The target is a bacterial YCII-related domain-containing protein.

Target sequence: MTRPTFLYVLRLAANLQQDSAWTDRERGLVGAHFQYLKAATEAGQVLLAGRTNEPLDKTFGLVIFEADDESAARRFMEGDPAVKAGVMLATLHPYAVALKR

Starting minibinder: SDDFSEEEKAALEELYERVLAKLAARPNGPELVRALKNMYAFLKGKNLRELERWLKRLLAGDEEAIEEIEEQFGFI

Predicted starting complex, target first:
């Protein structure tokens, strides 16, 4: 049985949209964020993760993933180290994959 | 346990500064420097052996390492 699909959209917290504002703490969370998504992709939960190639004040990320329901999806999104720490702000959306290659 | 001595940790910091200068000189230097800073902060407290491997590849100009650091440590 196929689990429902969700999307979360990521953007940097407003105070971090200038690189000069970053400390080592926030910098380390970028790697932790990548590892979280890499593990979830290898486990088959994340279908696609990526980001736009834009300046810090415009860039945003997308994570398309499966979860049993909206509560599980929110727990997965809030488990992302960058979201949990407030380095990235995220919104959760039910999602439908209409086309893929 | 930590298998890097204080001397080896200091050598890592010097290696990091050399890589920083090298990446800053490239066409996309600001983006690469940002990714390097993020990688350093992430690995410095977690895996010094992996950090050393990354820094050596980057210092050598390994183009695959340069592409990978932006992907893994750029920003969101």
């Amino acid at each position: 049985m196929t689990r429902p699909t969700f999307l979360y959209v990521l953007r940097l917290a407003a105070n971090l949209q200038q690189d000069s504002a970053w400390t080592d703490r926030e910098r380390g969370l970028v790697g932790a964020h990548f590892q979280y998504l890499k593990a979830a992709t290898e486990a088959g939960q994340v279908l696609l993760a990526g980001r736009t190639n834009e300046p810090l004040d415009k860039t945003f990320g997308l994570v398309i993933f499966e979860a049993d329901d909206e509560s599980a999806a929110r727990r997965f999104m809030e488990g992302d180290p960058a979201v949990k720490a407030g380095v990235m702000l995220a919104t959760l959306h039910p999602y439908a994959v209409a086309l893929k290659r | 346990s930590d298998d890097f001595s204080e001397e080896e940790k200091a050598a890592l910091e010097e290696l990091y500064e050399r890589v920083l200068a090298k990446l800053a000189a490239r066409p996309n230097g600001p983006e690469l420097v940002r990714a390097l800073k993020n990688m350093y902060a992430f690995l410095k407290g977690k895996n010094l052996r992996e950090l050393e491997r990354w820094l050596k590849r980057l210092l050598a100009g390994d183009e695959e390492a340069i592409e990978e650091i932006e992907e893994q440590f750029g920003f969101i």

All structures and effects described here were computed from predicted models of the interface, not measured.

## Mutant 1

Glu71→Ile, Gln72→Glu and Phe73→His together came out ahead of the starting design in the prediction. Glu71 had only grazed the target's Phe34 and Arg51, whereas Ile71 packed against Phe34, as did both the old and new side chains at 72. His73 sat more loosely by target Gly31 than Phe73 had, and the binder's Asn38 lost its hydrogen bond to target Arg27. Nonpolar contact with the Phe34 ring may have outweighed those losses, though no mutation was tested alone. This mutant became the reference.

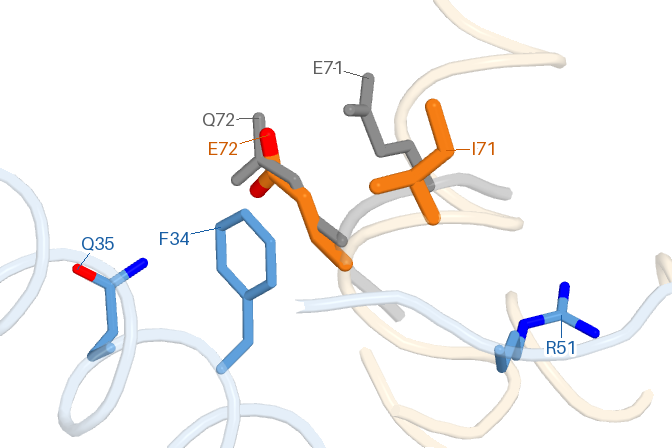
Gln72→Glu and Glu71→Ile near target Phe34, Gln35 and Arg51, with old side chains in gray, new ones in orange and target residues in blue. Dashes in these pictures mark polar contacts in a single prediction; the text goes by what most predictions agree on, which may be fewer bonds.

## Mutant 2

Arg34→His, in the binder's second helix, was predicted to bind much more weakly. Arg34 had rested against the target's Leu56. With histidine there, the binder could not be placed reliably, so no new contacts were available to explain the drop. The reference stayed.

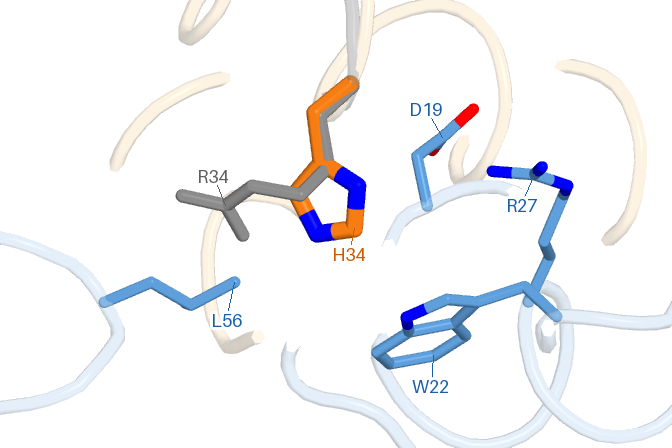
Arg34→His, overlaid on the earlier design's pose, with target Asp19, Trp22, Arg27 and Leu56.

## Mutant 3

Phe42→Met, Lys44→Ile, Glu70→Gly and Phe75→His were expected to hurt badly, and were dropped. Phe42 had covered the target helix from Gly28 to Gln35, Lys44 had formed a salt bridge with target Asp24, and Glu70 and Phe75 had made backbone hydrogen bonds to target Arg51. The Phe75 ring had also lain among the target's Leu12, Phe60 and Met88. No dependable complex emerged, perhaps because so many supports changed at once.

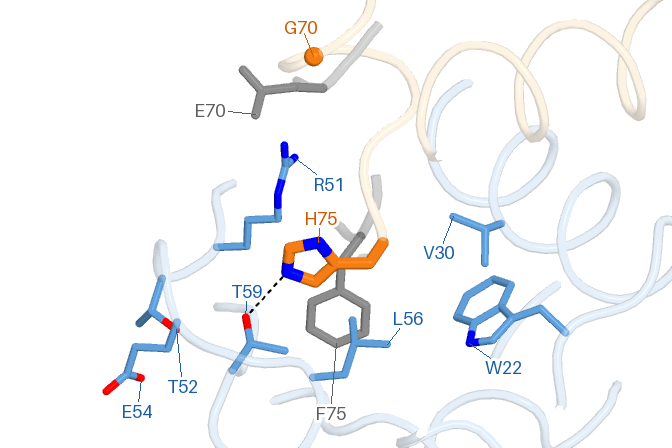
Phe75→His and Glu70→Gly, with target residues including Trp22, Arg51, Leu56 and Thr59.

## Mutant 4

Tyr16→His, Arg34→His, Phe42→Tyr and Glu70→Arg were predicted to tighten binding, making this the new reference. His34 hydrogen-bonded to the target's Asp19 and packed against Trp22 as well as Leu56. Tyr42 gave up target Gln35 but still covered Gly28, Gly31 and Ala32, whose tiny side chains leave room for a flat ring. Arg70 kept the backbone bond to target Arg51 and added a hydrogen bond to Asn53, despite bringing like charges together. Position 16 had no consistent target contact either way.

Elsewhere, the binder's Glu31 formed a salt bridge with target Arg51, and Asn38 regained its bond to target Arg27. Since Arg34→His had fared so poorly alone, its effect seemed to depend on the accompanying mutations.

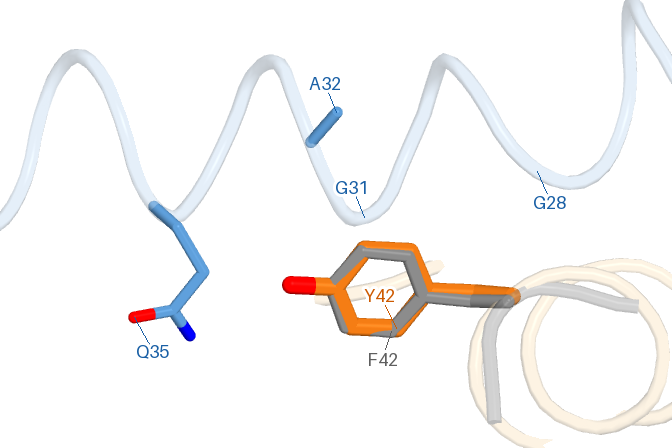
Phe42→Tyr beside target Gly28, Gly31, Ala32 and Gln35.

## Mutant 5

Phe75→Tyr, in the binder's C-terminal loop, was expected to help. Phe75 had contacted a largely hydrophobic patch including the target's Leu12, Phe60 and Met88, while Tyr75 lay along the target loop at Pro55, Leu56 and Thr59. The binder's Ile76 gained a backbone hydrogen bond to target Arg51, and His34 left target Leu56. The added hydroxyl may have favored a more exposed site for the ring, letting Ile76 settle better. This mutant took over as the reference.

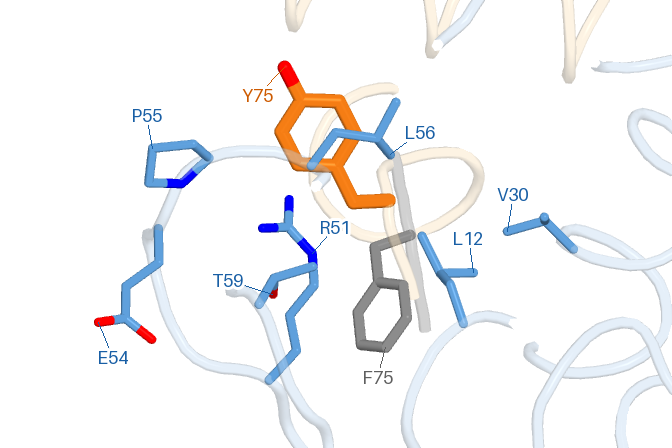
Phe75→Tyr, with target residues including Leu12, Arg51, Pro55, Leu56 and Thr59.

## Mutant 6

Lys37→Ile, Glu72→Leu and Tyr75→His fell far behind in the prediction, leaving the reference in place. Lys37 had formed a salt bridge with the target's Asp19, which isoleucine cannot do. Glu72 had leaned on target Phe34, and Tyr75 on the loop around Leu56. The mutant's position on the target was too uncertain to show which change mattered.

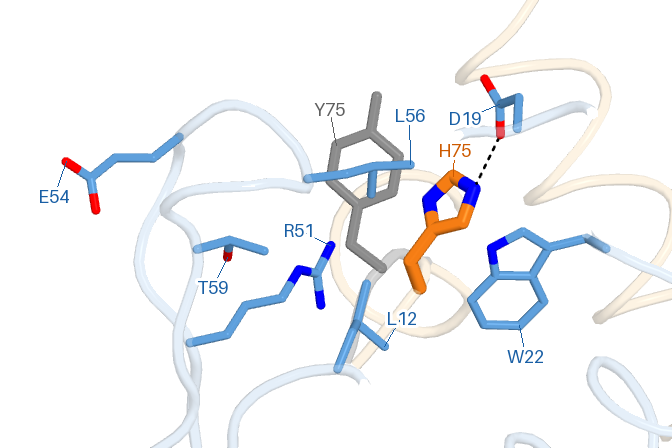
Tyr75→His, with target residues including Leu12, Trp22, Leu56 and Thr59.

## Mutant 7

With Lys37→Arg, Tyr42→Arg and Tyr75→Val, predicted binding was much weaker, and the reference held. Arg37 preserved the salt bridge to target Asp19. Arg42 hydrogen-bonded to the backbone of target Arg27 but no longer covered Gly28 or Ala32. Val75 traded target Pro55 for Leu12 and Trp22, and the binder's Ile76 lost touch with target Arg11. Removing both aromatic rings plausibly cost more than the new contacts returned.

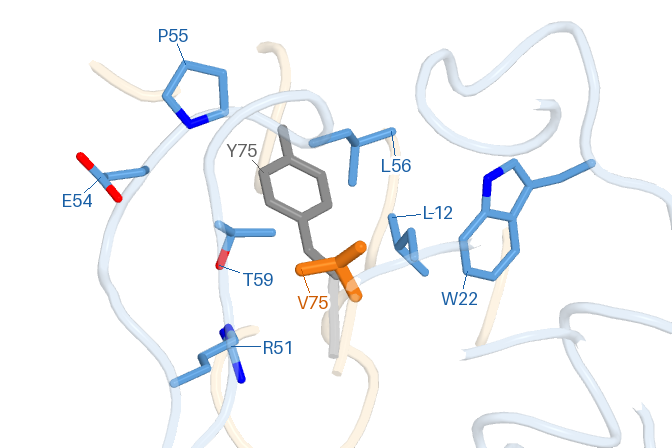
Tyr75→Val, with target residues including Leu12, Trp22, Pro55, Leu56 and Thr59.

## Mutant 8

Tyr42→Gln, Arg70→Lys and Glu72→Phe were expected to hurt considerably and were not kept. Gln42 bonded to the backbone of target Arg27 but retained only Gly31 of the patch under the old ring. Lys70 lost the hydrogen bond to target Asn53, and Phe72, although aromatic, only brushed target Phe34. The binder's Glu31 and Lys37 also lost their salt bridges, which a new backbone bond from Ile71 to target Arg51 apparently could not offset.

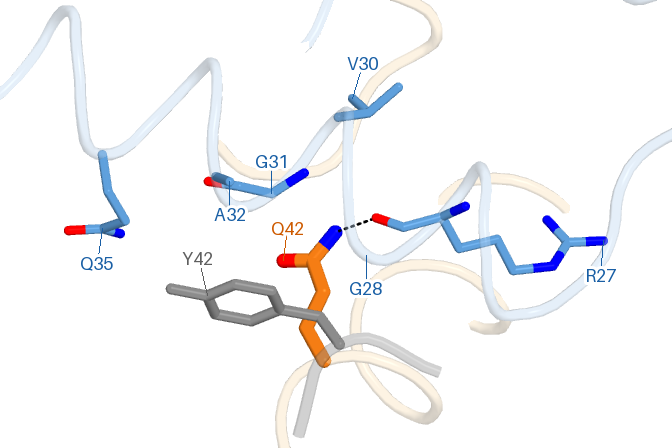
Tyr42→Gln, with target residues including Arg27, Gly28, Gly31 and Ala32.

## Mutant 9

The prediction put Asn38→Ser, Tyr42→Asp, Lys44→Arg and Ile76→Val far behind the reference, which stood. Asn38 had bonded to the target's Arg27, Tyr42 had covered its glycine-rich helix face, and Ile76 had nestled among its Leu10, Leu12, Phe60 and Met88. Lys44 no longer had a regular partner. No trustworthy binding mode was found; shortening the side chains at 38, 42 and 76 may have left gaps.

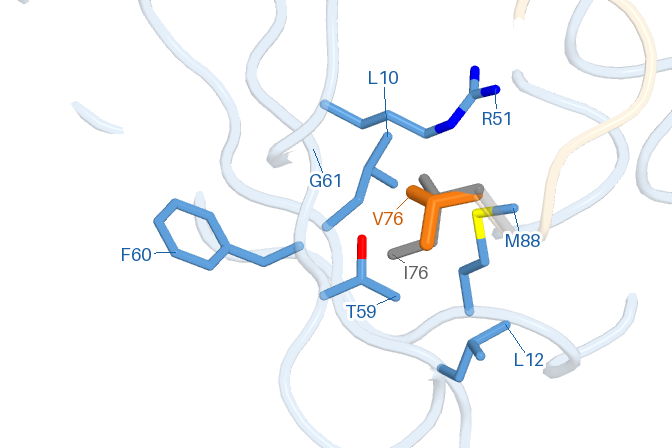
Ile76→Val, with target residues including Leu10, Leu12, Phe60 and Met88.

## Mutant 10

Lys37→Trp, Glu72→Ile and Gly74→Leu were predicted to bind far more weakly and were set aside. The mutations removed the charge that paired with target Asp19, changed the side chain against Phe34, and added bulk where Gly74 had skimmed target Val30 and Arg51. Glycine may have allowed the binder's tail to turn, but the modelled complex was too uncertain to confirm that.

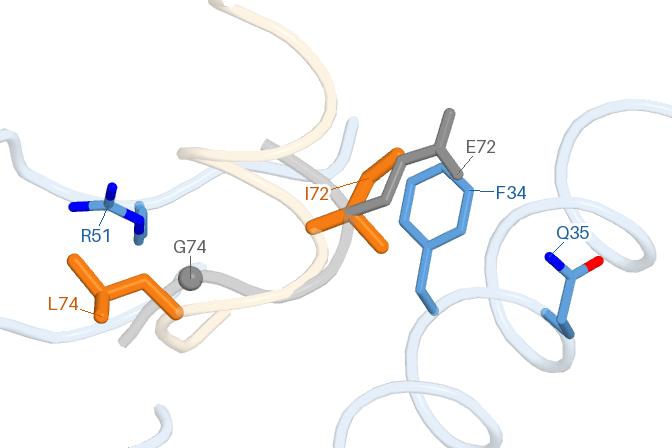
Glu72→Ile and Gly74→Leu near target Phe34, Gln35 and Arg51.

## Mutant 11

For Asn38→Ser, Arg70→Glu, Glu72→Pro and Ile76→Val, the expected effect was a large loss, so the reference was unchanged. The original residues had contacted the target's Arg27, Asn53, Phe34 and hydrophobic patch, respectively. Glutamate might have seemed a better neighbor for target Arg51, but this combination gave no credible placement. Proline could also have disrupted the binder's fourth helix.

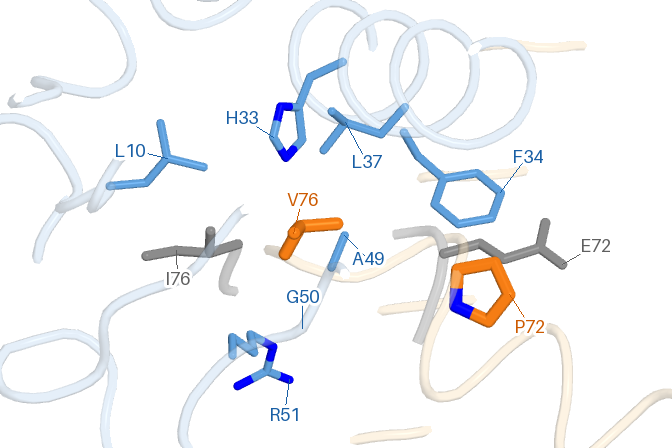
Ile76→Val and Glu72→Pro, with target residues including Leu10, His33, Phe34 and Arg51.

## Mutant 12

His34→Arg, Glu72→Gln and Tyr75→Phe, all returns to starting residues, came out behind in the prediction and were discarded. Arg34 touched target Leu56 instead of Asp19 and Trp22, while Gln72 stayed against Phe34. Phe75 moved back into the hydrophobic patch, and Ile76 lost target Arg11 and Leu12 while gaining His33, suggesting that the two binder residues competed for space. Asn38 also lost its bond to target Arg27.

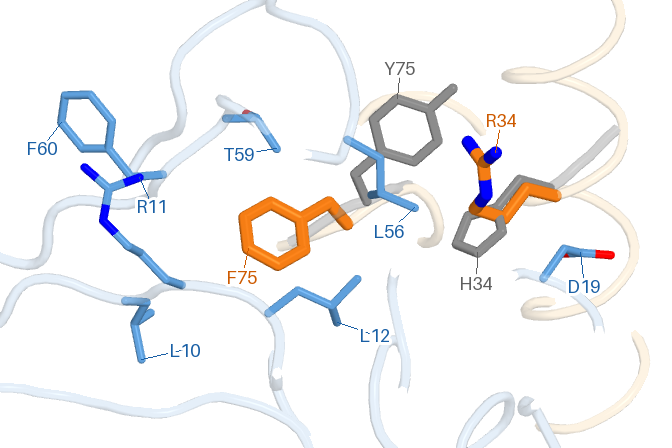
Tyr75→Phe and His34→Arg, with target residues including Leu12, Asp19, Leu56 and Phe60.

## Mutant 13

Lys56→Glu, Leu59→Glu and Tyr75→Phe were expected to hurt, and the reference remained. Binder positions 56 and 59, in the third helix, had no lasting target contact before or after. Phe75 stayed on the target loop around Leu56, but Ile76 lost its backbone bond to target Arg51. That matched the advantage of tyrosine in mutant 5, although the glutamates could have contributed indirectly.

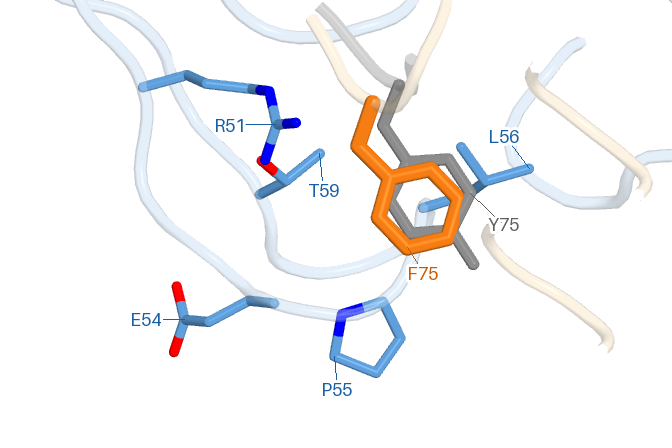
Tyr75→Phe beside target Arg51, Glu54, Pro55, Leu56 and Thr59.

## Mutant 14

His34→Asn, Ala41→Lys and Glu72→Gly sharply weakened predicted binding and were not carried forward. His34 had engaged the target's Asp19 and Trp22, Ala41 had fitted against Asp24 and Arg27, and Glu72 had touched Phe34. With no reliable model of the complex, a lost ring, crowding by lysine and a helix loosened by glycine were all possible causes.

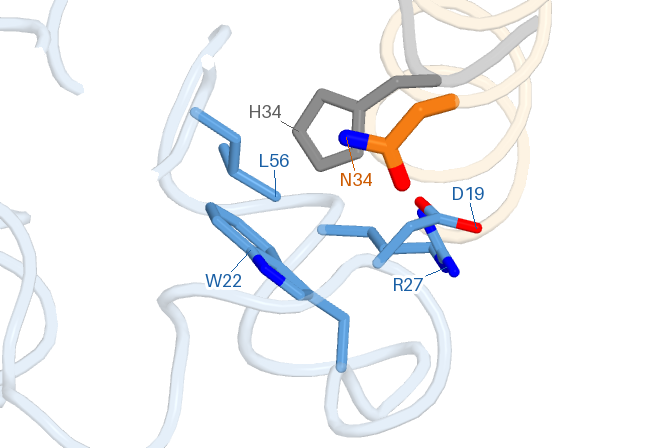
His34→Asn, superimposed on the earlier design's pose, with target Asp19, Trp22, Arg27 and Leu56.

## Mutant 15

Tyr42→Met, Ile71→Thr and His73→Phe ended up far behind in the prediction, so the reference was retained. Met42 held on to target Gly31 but lost Gly28 and Ala32. Position 71 only grazed the target with either side chain, and Phe73 lacked even the faint contacts of His73. The clearest loss was at 42, where a flexible chain probably covered the shallow surface less well than a ring.

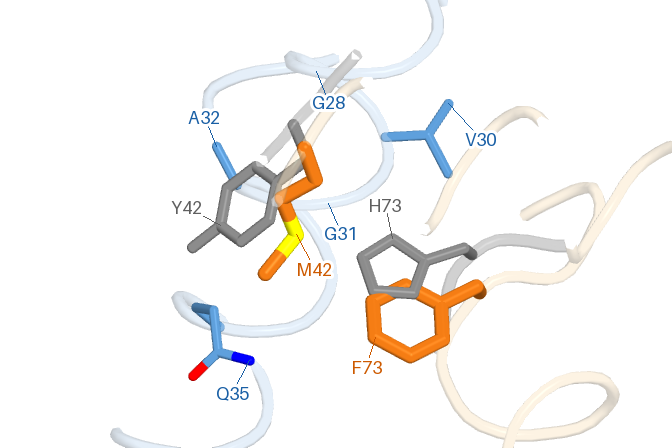
Tyr42→Met and His73→Phe, with target residues including Gly28, Val30, Gly31 and Ala32.

## Mutant 16

Glu31→Tyr, His34→Phe and Tyr75→Phe were predicted to bind more weakly and were left out. Tyr31 replaced the salt bridge to target Arg51 with a hydrogen bond and packing. Phe34 of the binder still touched target Asp19 and Trp22 but could not donate a hydrogen bond. Phe75 swung toward the target's His33, Phe34 and Leu37, while Ile76 lost target Leu10, Arg11 and its backbone bond to Arg51. The new packing apparently did not repay those losses.

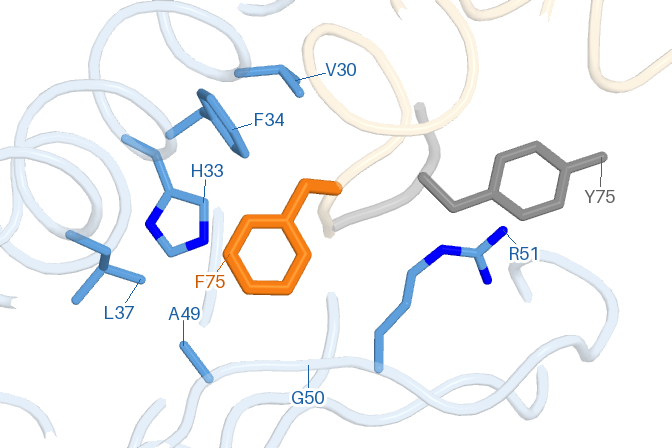
Tyr75→Phe, with the old binder overlaid on the new pose, near target residues including His33, Phe34, Leu37 and Arg51.

## Mutant 17

His34→Gln alone was expected to hurt, and histidine was kept. Gln34 hydrogen-bonded to target Arg27 instead of Asp19 and no longer packed against Trp22. The binder's Asn38 lost its own bond to Arg27, and Tyr75 slipped from target Pro55 and Thr59 toward Leu12. Histidine probably suited this site in the reference because it offered both a ring and a hydrogen bond donor.

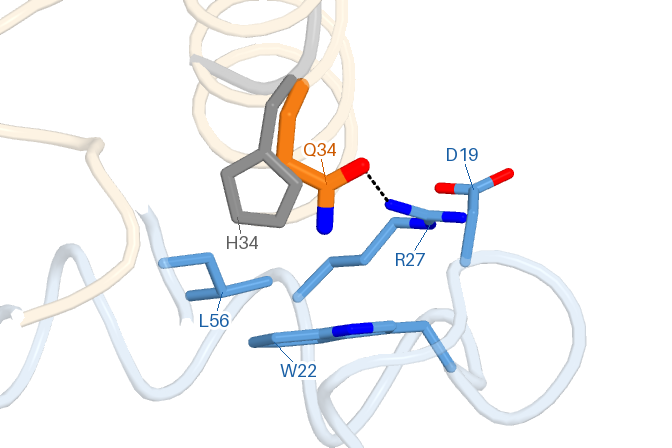
His34→Gln among target Asp19, Trp22, Arg27 and Leu56.

## Mutant 18

Lys37→Gln, Asn38→Glu and Ala41→Leu came out far behind in the prediction and did not replace the reference. Gln37 gave up the salt bridge to target Asp19. Glu38 exchanged the hydrogen bond to target Arg27 for one to the Gly31 backbone, while Leu41 kept alanine's partners. Tyr75 gained a bond to target Asp19, but His34 lost its own, and the binder's Glu31 lost its salt bridge to target Arg51. The rearranged polar network seemed a poorer fit.

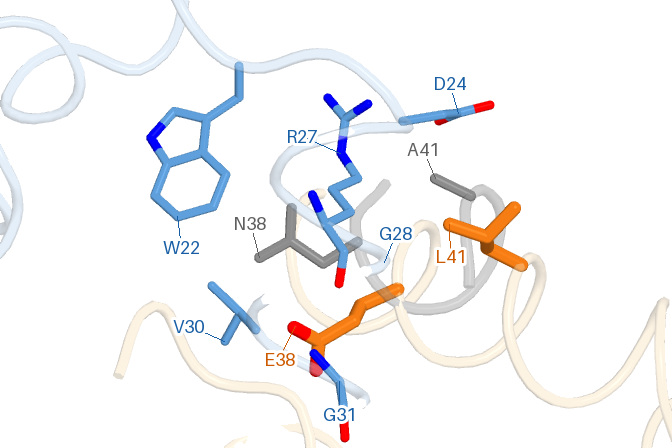
Asn38→Glu and Ala41→Leu, with target residues including Asp24, Arg27, Val30 and Gly31.

## What the predictions favored

The best design was mutant 5, which had a confidently modelled interface and was predicted to bind much more tightly than the start. It carried Tyr16→His, Arg34→His, Phe42→Tyr, Glu70→Arg, Glu71→Ile, Gln72→Glu, Phe73→His and Phe75→Tyr.

Final sequence: SDDFSEEEKAALEELHERVLAKLAARPNGPELVHALKNMYAYLKGKNLRELERWLKRLLAGDEEAIEEIRIEHGYI

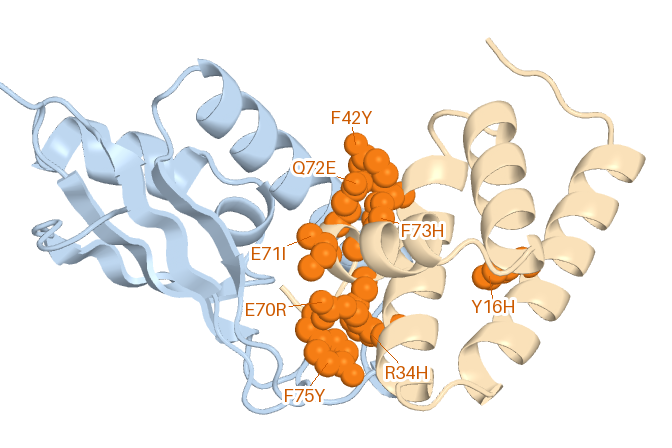
The whole final complex, with the target in pale blue, the binder in pale orange and side chains that differ from the start as orange spheres.

On the binder's second helix, the predictions favored an acid at 31 for target Arg51, histidine at 34 for Asp19 and Trp22, and a positive charge at 37 for Asp19. Asn38 and a small Ala41 fitted against target Arg27, and an aromatic ring at 42 covered Gly28, Gly31 and Ala32.

At the C-terminal end, they favored Arg70 reaching target Asn53, Glu72 against Phe34, and tyrosine at 75 along Pro55, Leu56 and Thr59. Ile76 supplied a hydrophobic side chain for the target's Leu10, Leu12, Phe60 and Met88, with a backbone bond to Arg51.

Only positions 34 and 75 were tested singly, and His34 was favored only in the later background, so the other preferences were inferred from combinations. The predictions argued against removing the rings at 42 and 75, neutralizing 37, shortening 38 and 76, or gaining packing at the expense of the polar contacts to target Asp19 and Arg51.